Fitting a minibinder to a Pedobacter lectin-domain protein

How can a small helical protein grip a strand and its neighbouring loops, where aromatic rings, charged side chains and backbone polar groups lie close together? It must cover greasy surface without leaving polar atoms stranded away from water. That is the problem posed by this site on a bulb-type lectin domain-containing protein from Pedobacter. Every structure and effect described here is computed, and none is measured.

Target sequence: MKKLFPSAILLGFIFFGFTPDDNITKTNTPALSKEIRHKNRLNFSILNRIPQNEAVGPYYLGATICVSNNGGYKLVLQSDYNLVLYNNYSNSALWASNTIGMNGIQRADFRYDGELYLAGGYTFWRANVPIASGSSTSFRWVLQDDGNFCRYTYNANGEQLSAIASTDTQGGRRSPHQGEIRYHF

Starting binder, 71 residues: DAEAERQEAMFWGLINELGGMKGITPEEKREVQEIIDQYHDVKDPSDKADLRERLIARLQEIIAAVRAREQ

Here is the predicted structure of the unmutated complex.
Amino acid sequence: MKKLFPSAILLGFIFFGFTPDDNITKTNTPALSKEIRHKNRLNFSILNRIPQNEAVGPYYLGATICVSNNGGYKLVLQSDYNLVLYNNYSNSALWASNTIGMNGIQRADFRYDGELYLAGGYTFWRANVPIASGSSTSFRWVLQDDGNFCRYTYNANGEQLSAIASTDTQGGRRSPHQGEIRYHF
Amino acid sequence: DAEAERQEAMFWGLINELGGMKGITPEEKREVQEIIDQYHDVKDPSDKADLRERLIARLQEIIAAVRAREQ
């Protein structure tokens, strides 16, 4: 079941640049293997571009970035340049980046290295949750069924570290920390 | 400023190191959370840089205490 999604297509496009047969632009490192396994959960959404409960990569103005699995919460990069987490049951805004009117913002970028930017020509807002120095880490940004939007951090062995960054919206509450994402140990 | 960015990365690197340690006590976990909250609450860049320096030193002491107990 975890066999390759349209592997013929992927082989035709992503590896065409191999030097006849090698990984000059690709790596076979453990990190790449982990990313492939991690993305296995996302393969179903690639074909139809439906929002999932995890965010990765860039999202552009107007995008619904995430919807929790229970459908109760969503994260939206609005055309007014605000990044907003909504409770779909009450239609209330639980958290926002507070970037209304920052009209240079073109995207929200959930980077593989764990950073989150609201940016265009330059960065107008960032979550200020930098990569840990001196560790081999990976990250997941997850909109949970309890309403919290979290970044989880994993070490090179795939073990979750205790420090979690979040919007503090657990239980569907209005965040006490509007405009920022905070670390919790 | 490249130095400020390196010090910021060091601060969060120590937090992540502590997050992987199994010997940390509940009291030490509470202190680490207080350190994190204090750091988040300071917004002025100059004050934040001064605080960061002191908090790095304290985080290093906590790590050393945890390591010493594993002996």
């Amino acid at each position: 079941m975890k066999k390759l999604f349209p592997s013929a297509i992927l082989l035709g496009f992503i590896f065409f640049g191999f030097t006849p047969d090698d990984n000059i632009t690709k790596t076979n490192t453990p990190a790449l293997s982990k990313e492939i396994r991690h993305k296995n959960r996302l393969n179903f959404s690639i074909l139809n571009r439906i929002p999932q409960n995890e965010a990765v990569g860039p999202y552009y103005l107007g995008a619904t970035i995430c919807v929790s699995n229970n459908g109760g919460y969503k994260l939206v990069l609005q055309s007014d340049y605000n990044l907003v987490l909504y409770n779909n049951y009450s239609n209330s805004a639980l958290w926002a980046s507070n970037t209304i009117g920052m009209n240079g913002i073109q995207r929200a970028d959930f980077r593989y290295d764990g950073e989150l930017y609201l940016a265009g020509g330059y960065t107008f807002w960032r979550a200020n949750v930098p990569i840990a120095s001196g560790s081999s880490t990976s990250f997941r940004w997850v909109l949970q069924d309890d309403g919290n939007f979290c970044r989880y951090t994993y070490n090179a062995n795939g073990e979750q570290l205790s420090a979690i960054a979040s919007t503090d919206t657990q239980g569907g509450r209005r965040s006490p920390h509007q405009g920022e994402i905070r670390y919790h140990f | 400023d490249a130095e400020a960015e390196r010090q910021e990365a060091m601060f969060w690197g120590l937090i992540n190191e502590l997050g992987g340690m199994k010997g940390i006590t509940p009291e030490e976990k509470r202190e680490v959370q207080e350190i994190i909250d204090q750091y988040h609450d300071v917004k002025d860049p100059s004050d934040k840089a001064d605080l960061r320096e002191r908090l790095i030193a304290r985080l290093q002491e906590i790590i050393a205490a945890v390591r010493a107990r594993e002996q």

Each variant is built on and compared with the incumbent, the best design so far. Residues numbered above 100 belong to the target, and lower numbers to the binder unless stated otherwise.

1. What does N16->I do in the first helix? Prediction: it stabilizes the complex and becomes the incumbent. Asparagine only grazes target Y183, while isoleucine also brushes T153 and L161. A nonpolar side chain may suit this partly greasy edge, though such faint contacts explain little.

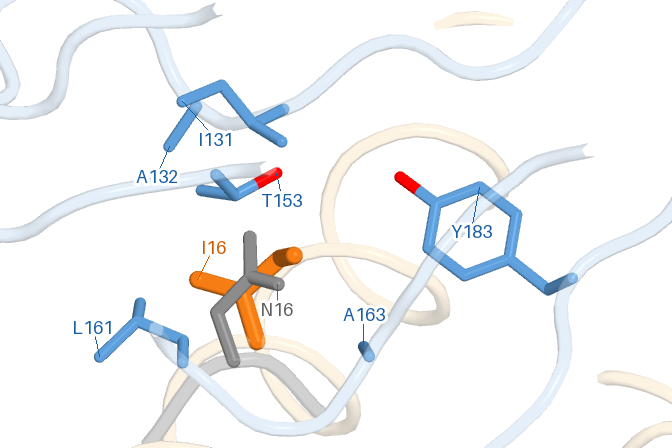
N16->I near target T153, L161 and Y183, with the old side chain gray, the new one orange and target residues blue. These views use one predicted model apiece and draw its polar contacts as dashes; the text goes by what most predictions agree on, which may be fewer bonds.

2. How does the second helix take V32->L + I36->V + D41->N? Prediction: computed binding goes down sharply. Positions 32 and 36 keep their aromatic partners, but the salt bridge from 41 to R182 becomes a hydrogen bond. L18 and I24 also lose F185, and G19 loses its backbone bond to S162. The blame cannot be divided.

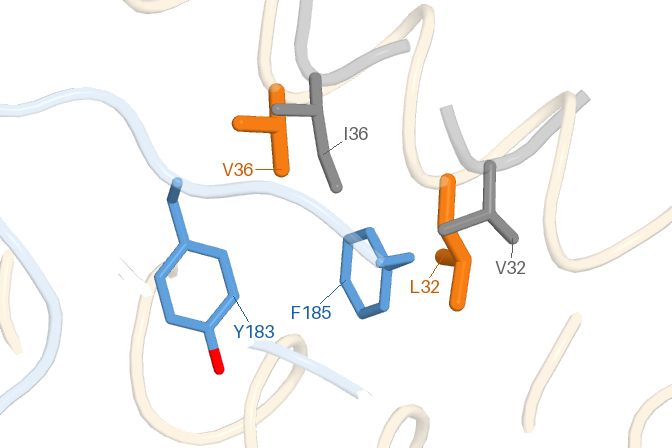
V32->L + I36->V beside target Y183 and F185.

3. What about V32->K alone? Prediction: the complex is greatly destabilized. Valine packs against the ring of F185, whereas the lysine variant has no reliable pose. Burying a charge there is probably costly.

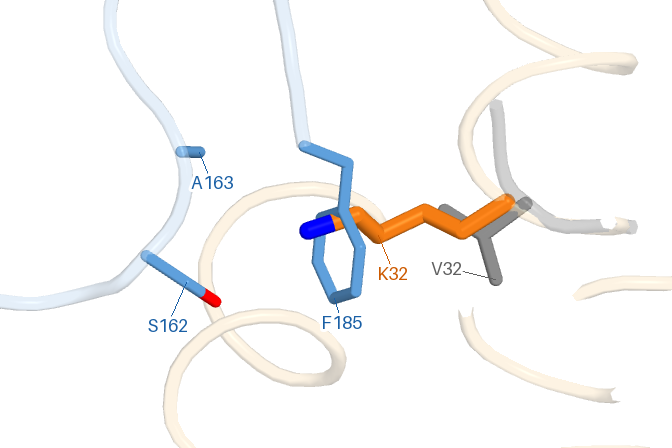
V32->K near target S162, A163 and F185.

4. What follows from H40->W, later in that helix? Prediction: computed binding goes down steeply. Tryptophan still lies against R182, but histidine's hydrogen bonds, including one to the Y183 backbone, disappear. The larger ring seems unable to satisfy the strand's polar groups.

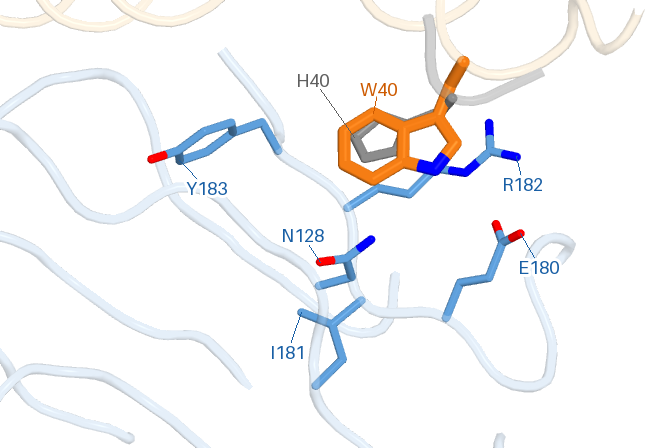
H40->W beside target R182 and Y183.

5. And H40->Q? Prediction: computed binding goes up, giving a new incumbent. Glutamine keeps the packing on R182 and hydrogen-bonds to the backbone of both I181 and Y183, while D37 gains a salt bridge to R182. An amide can both donate and accept hydrogen bonds, which plausibly suits this strand.

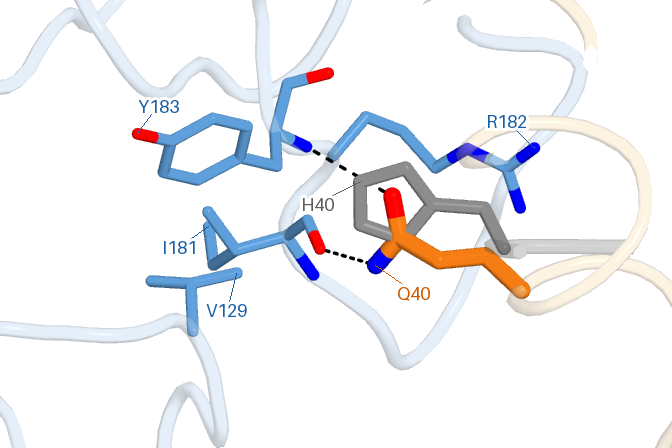
H40->Q beside target I181, R182 and Y183.

6. What does I36->V do by itself? Prediction: it destabilizes the complex. Isoleucine spans Y183 and F185, but valine, a carbon shorter, reaches only Y183 here. The extra carbon probably helps fill the space between the rings.

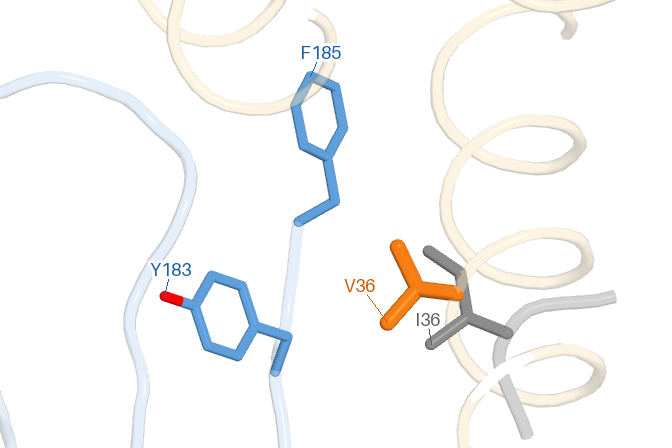
I36->V beside target Y183 and F185.

7. How does Q40->N + D41->N + K43->N fare, at the second helix's end and the following loop? Prediction: computed binding goes down heavily. The shorter amide at 40 loses the backbone bonds, and the salt bridges from D41 to R182 and K43 to E180 vanish. Lost reach and lost charge may both contribute.

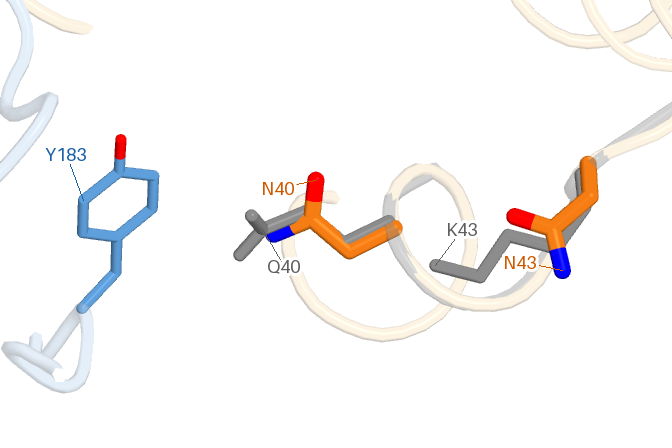
Q40->N + K43->N near target Y183.

8. Where does V32->A lead? Prediction: computed binding stays about level, and the incumbent keeps its valine. Alanine still packs against F185, so a small nonpolar group appears sufficient here.

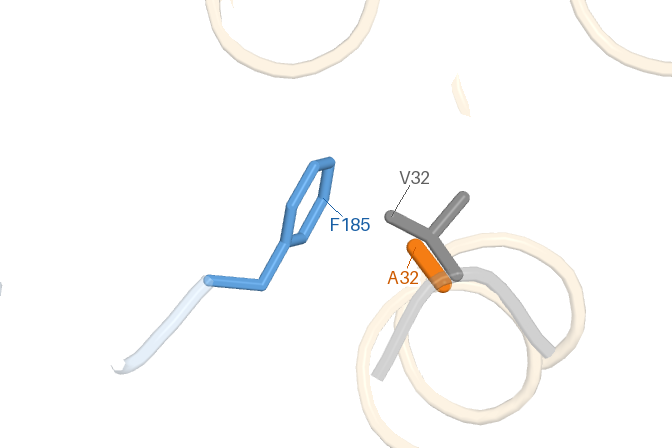
V32->A beside target F185.

9. What is the effect of Q40->M? Prediction: a large drop in the stability of the complex. Methionine has similar length and still rests on R182, but makes no bonds to the I181 and Y183 backbone. This suggests that glutamine's polar tip matters beyond its shape.

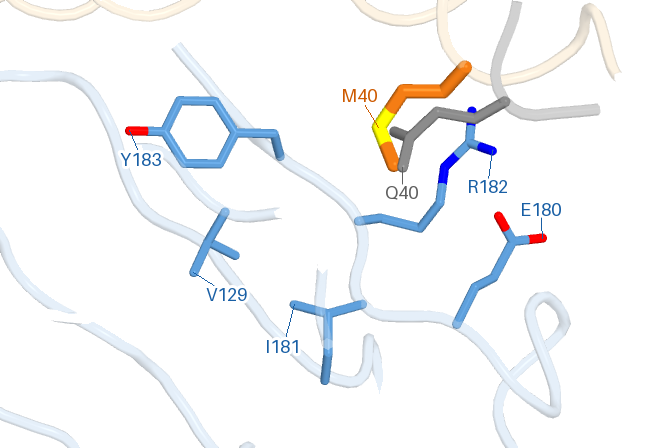
Q40->M beside target I181, R182 and Y183.

10. What comes of I16->D + Q40->Y + P45->K, one change in each helix? Prediction: computed binding goes far down. Tyrosine keeps the backbone bond to Y183 but not I181, aspartate sits near nonpolar P130 and L161, and position 45 stays out of contact. Q33 and I36 lose Y183, and D37 loses R182. No single change can be held responsible.

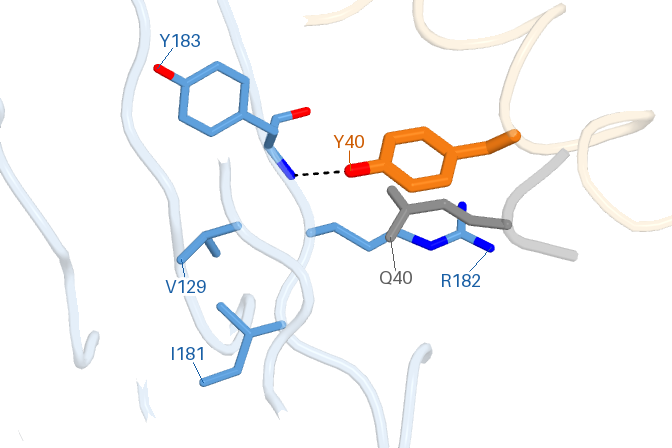
Q40->Y beside target I181, R182 and Y183.

11. How about D41->Q alone? Prediction: it strongly destabilizes the complex. Aspartate forms a salt bridge with R182, which neutral glutamine hardly reaches. This isolated change points to the value of the negative charge, in line with variants 2 and 7.

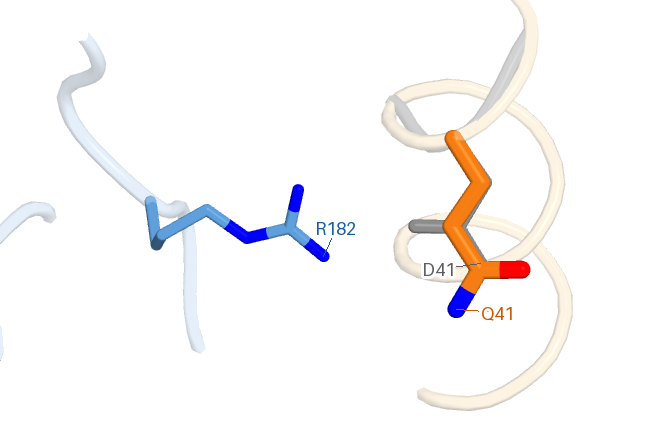
D41->Q beside target R182.

12. What happens with K29->L + Q40->D + K43->R, along the second helix and its following loop? Prediction: computed binding goes down drastically. The incumbent's residues engage F185, the strand backbone and E180 respectively. The variant has no dependable pose, so which contact fails is unknown.

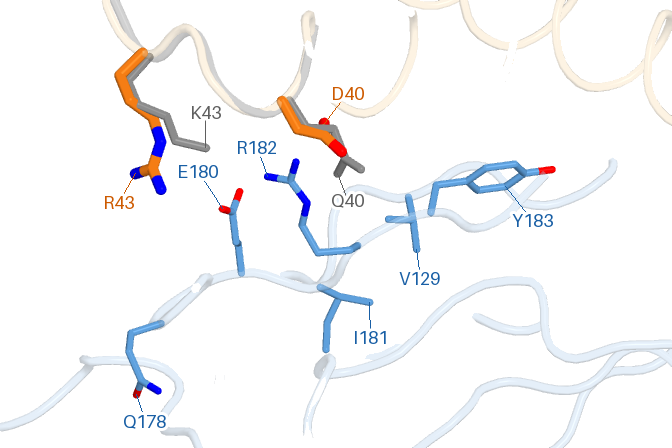
Q40->D + K43->R near target E180, I181, R182 and Y183.

13. What does Q33->F bring to the middle of the second helix? Prediction: the complex becomes much less stable. Glutamine hydrogen-bonds to the backbone of Y183 and F185, which phenylalanine's ring cannot do. That loss is a likely cause, although the new pose is too uncertain to confirm it.

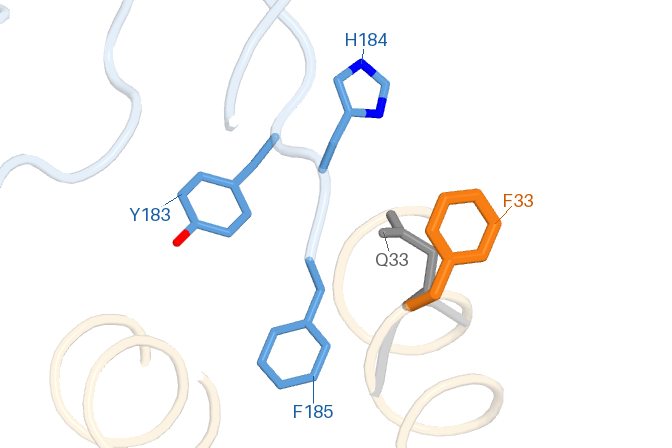
Q33->F near target Y183, H184 and F185.

14. How does M10->Y + G19->K + Q40->Y play out across the first two helices? Prediction: computed binding goes up, and this variant takes over as incumbent. Glycine only skims F185, whereas K19 packs on A163 and F185 and hydrogen-bonds to S162 and the F185 backbone. Y40 bonds to the backbone of N128 and Y183 and packs on both, as well as on R182. E8 and W12 also engage N128, while position 10 stays out of contact. The broader grip probably outweighs the lost Q33 bond to Y183 and D37 bridge to R182. No change earns sole credit, and Y40 also appears in the much poorer variant 10.

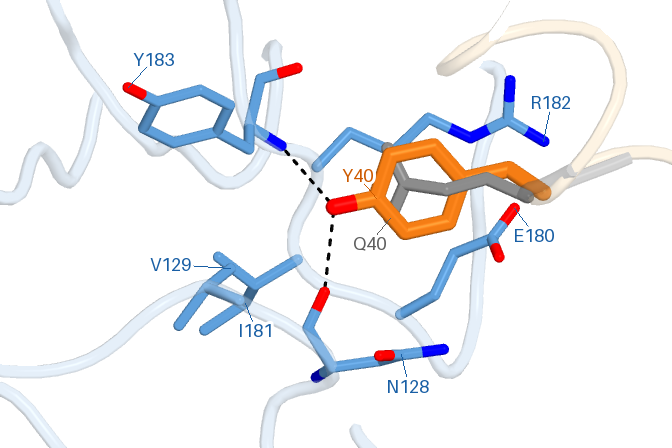
Q40->Y near target N128, R182 and Y183.

15. What does W12->M mean for the first helix? Prediction: it severely destabilizes the complex. Tryptophan hydrogen-bonds to N128 and packs on N128, P130 and Y183. Methionine stays against the loop but loses that bond and Y183, and Y40 stops packing on N128. New packing by nearby binder residues apparently cannot replace a broad ring with a hydrogen-bond donor.

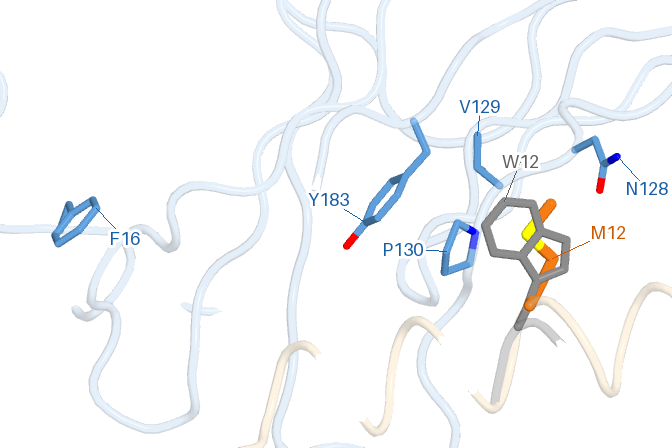
W12->M near target N128, P130 and Y183.

16. And E8->V + I15->L + Y40->N, in the first two helices? Prediction: computed binding goes down a long way. In the incumbent, E8 bonds to N128, I15 packs on Y183 and F185, and Y40 links loop and strand. Without a trustworthy new pose, their separate contributions remain unclear.

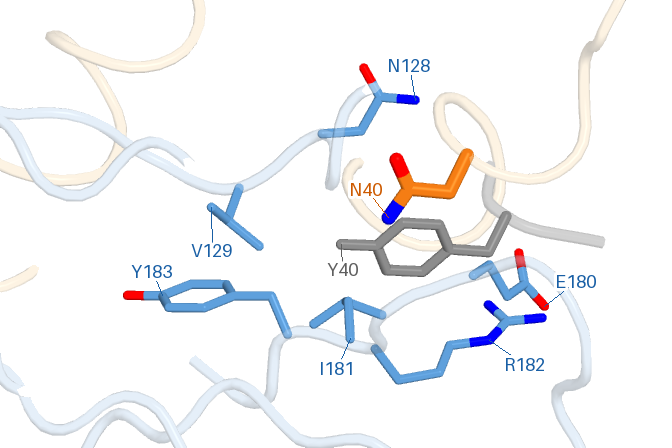
Y40->N near target N128, R182 and Y183.

17. What results from A4->I + Q33->Y + D41->Q, in the same helices? Prediction: the complex is deeply destabilized. A4 has no lasting target contact, but Q33 bonds to the F185 backbone and D41 pairs with R182. No credible pose emerges, though the outcome echoes variants 11 and 13.

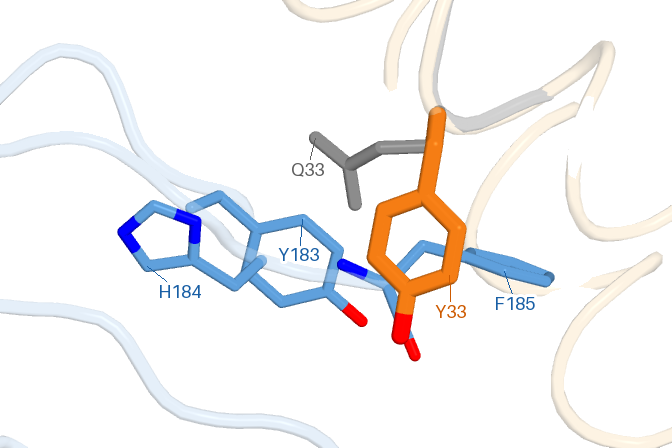
Q33->Y near target Y183, H184 and F185.

18. How do those helices respond to E8->L + Y39->R + D41->N? Prediction: computed binding goes down substantially. Leucine loses the hydrogen bond to N128, position 39 gives up a faint touch there, and position 41 leaves R182. W12 also loses N128, and K19 loses S162. D37 regains its bridge to R182 and Q33 its bond to Y183, but these seem not to compensate.

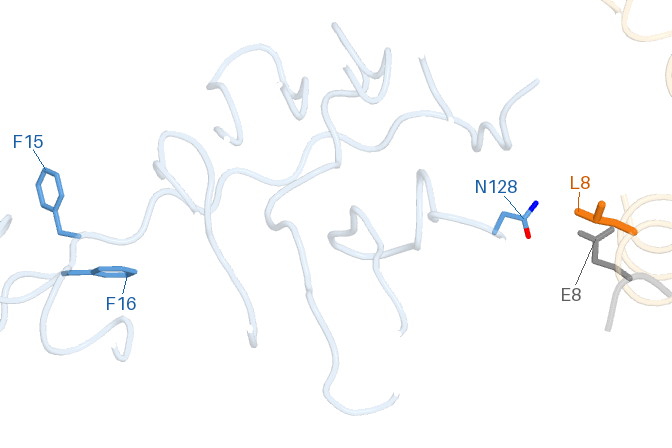
E8->L near the target's F15, F16 and N128.

The best design is variant 14, predicted to bind far better than the start. It carries M10->Y + N16->I + G19->K + H40->Y, and its interface is modelled with confidence.

Final sequence: DAEAERQEAYFWGLIIELKGMKGITPEEKREVQEIIDQYYDVKDPSDKADLRERLIARLQEIIAAVRAREQ

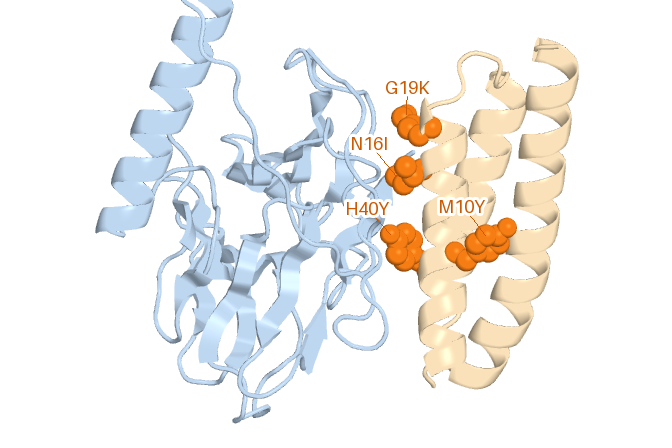
The final complex, with the target pale blue, the binder pale orange and side chains that differ from the start as orange spheres.

What does this target want? The predictions favor nonpolar cover for Y183 and F185, supplied by W12, I15 and I36, with L18, I24, K29 and V32 also surrounding F185. Position 32 can be small, and isoleucine is preferred to asparagine at 16. Around this core they favor polar side chains that reach the target's backbone: glutamine at 33, and at 40 either glutamine or, alongside Y10 and K19, tyrosine. They also favor aspartate at 41 opposite R182. The bonds from E8 to N128, K19 to S162 and K43 to E180 complete the modelled interface, though none is tested alone.

The predictions argue against lysine at 32, a shorter side chain at 36, aromatic rings at 33, methionine at 12, tryptophan or methionine at 40, and a neutral amide at 41.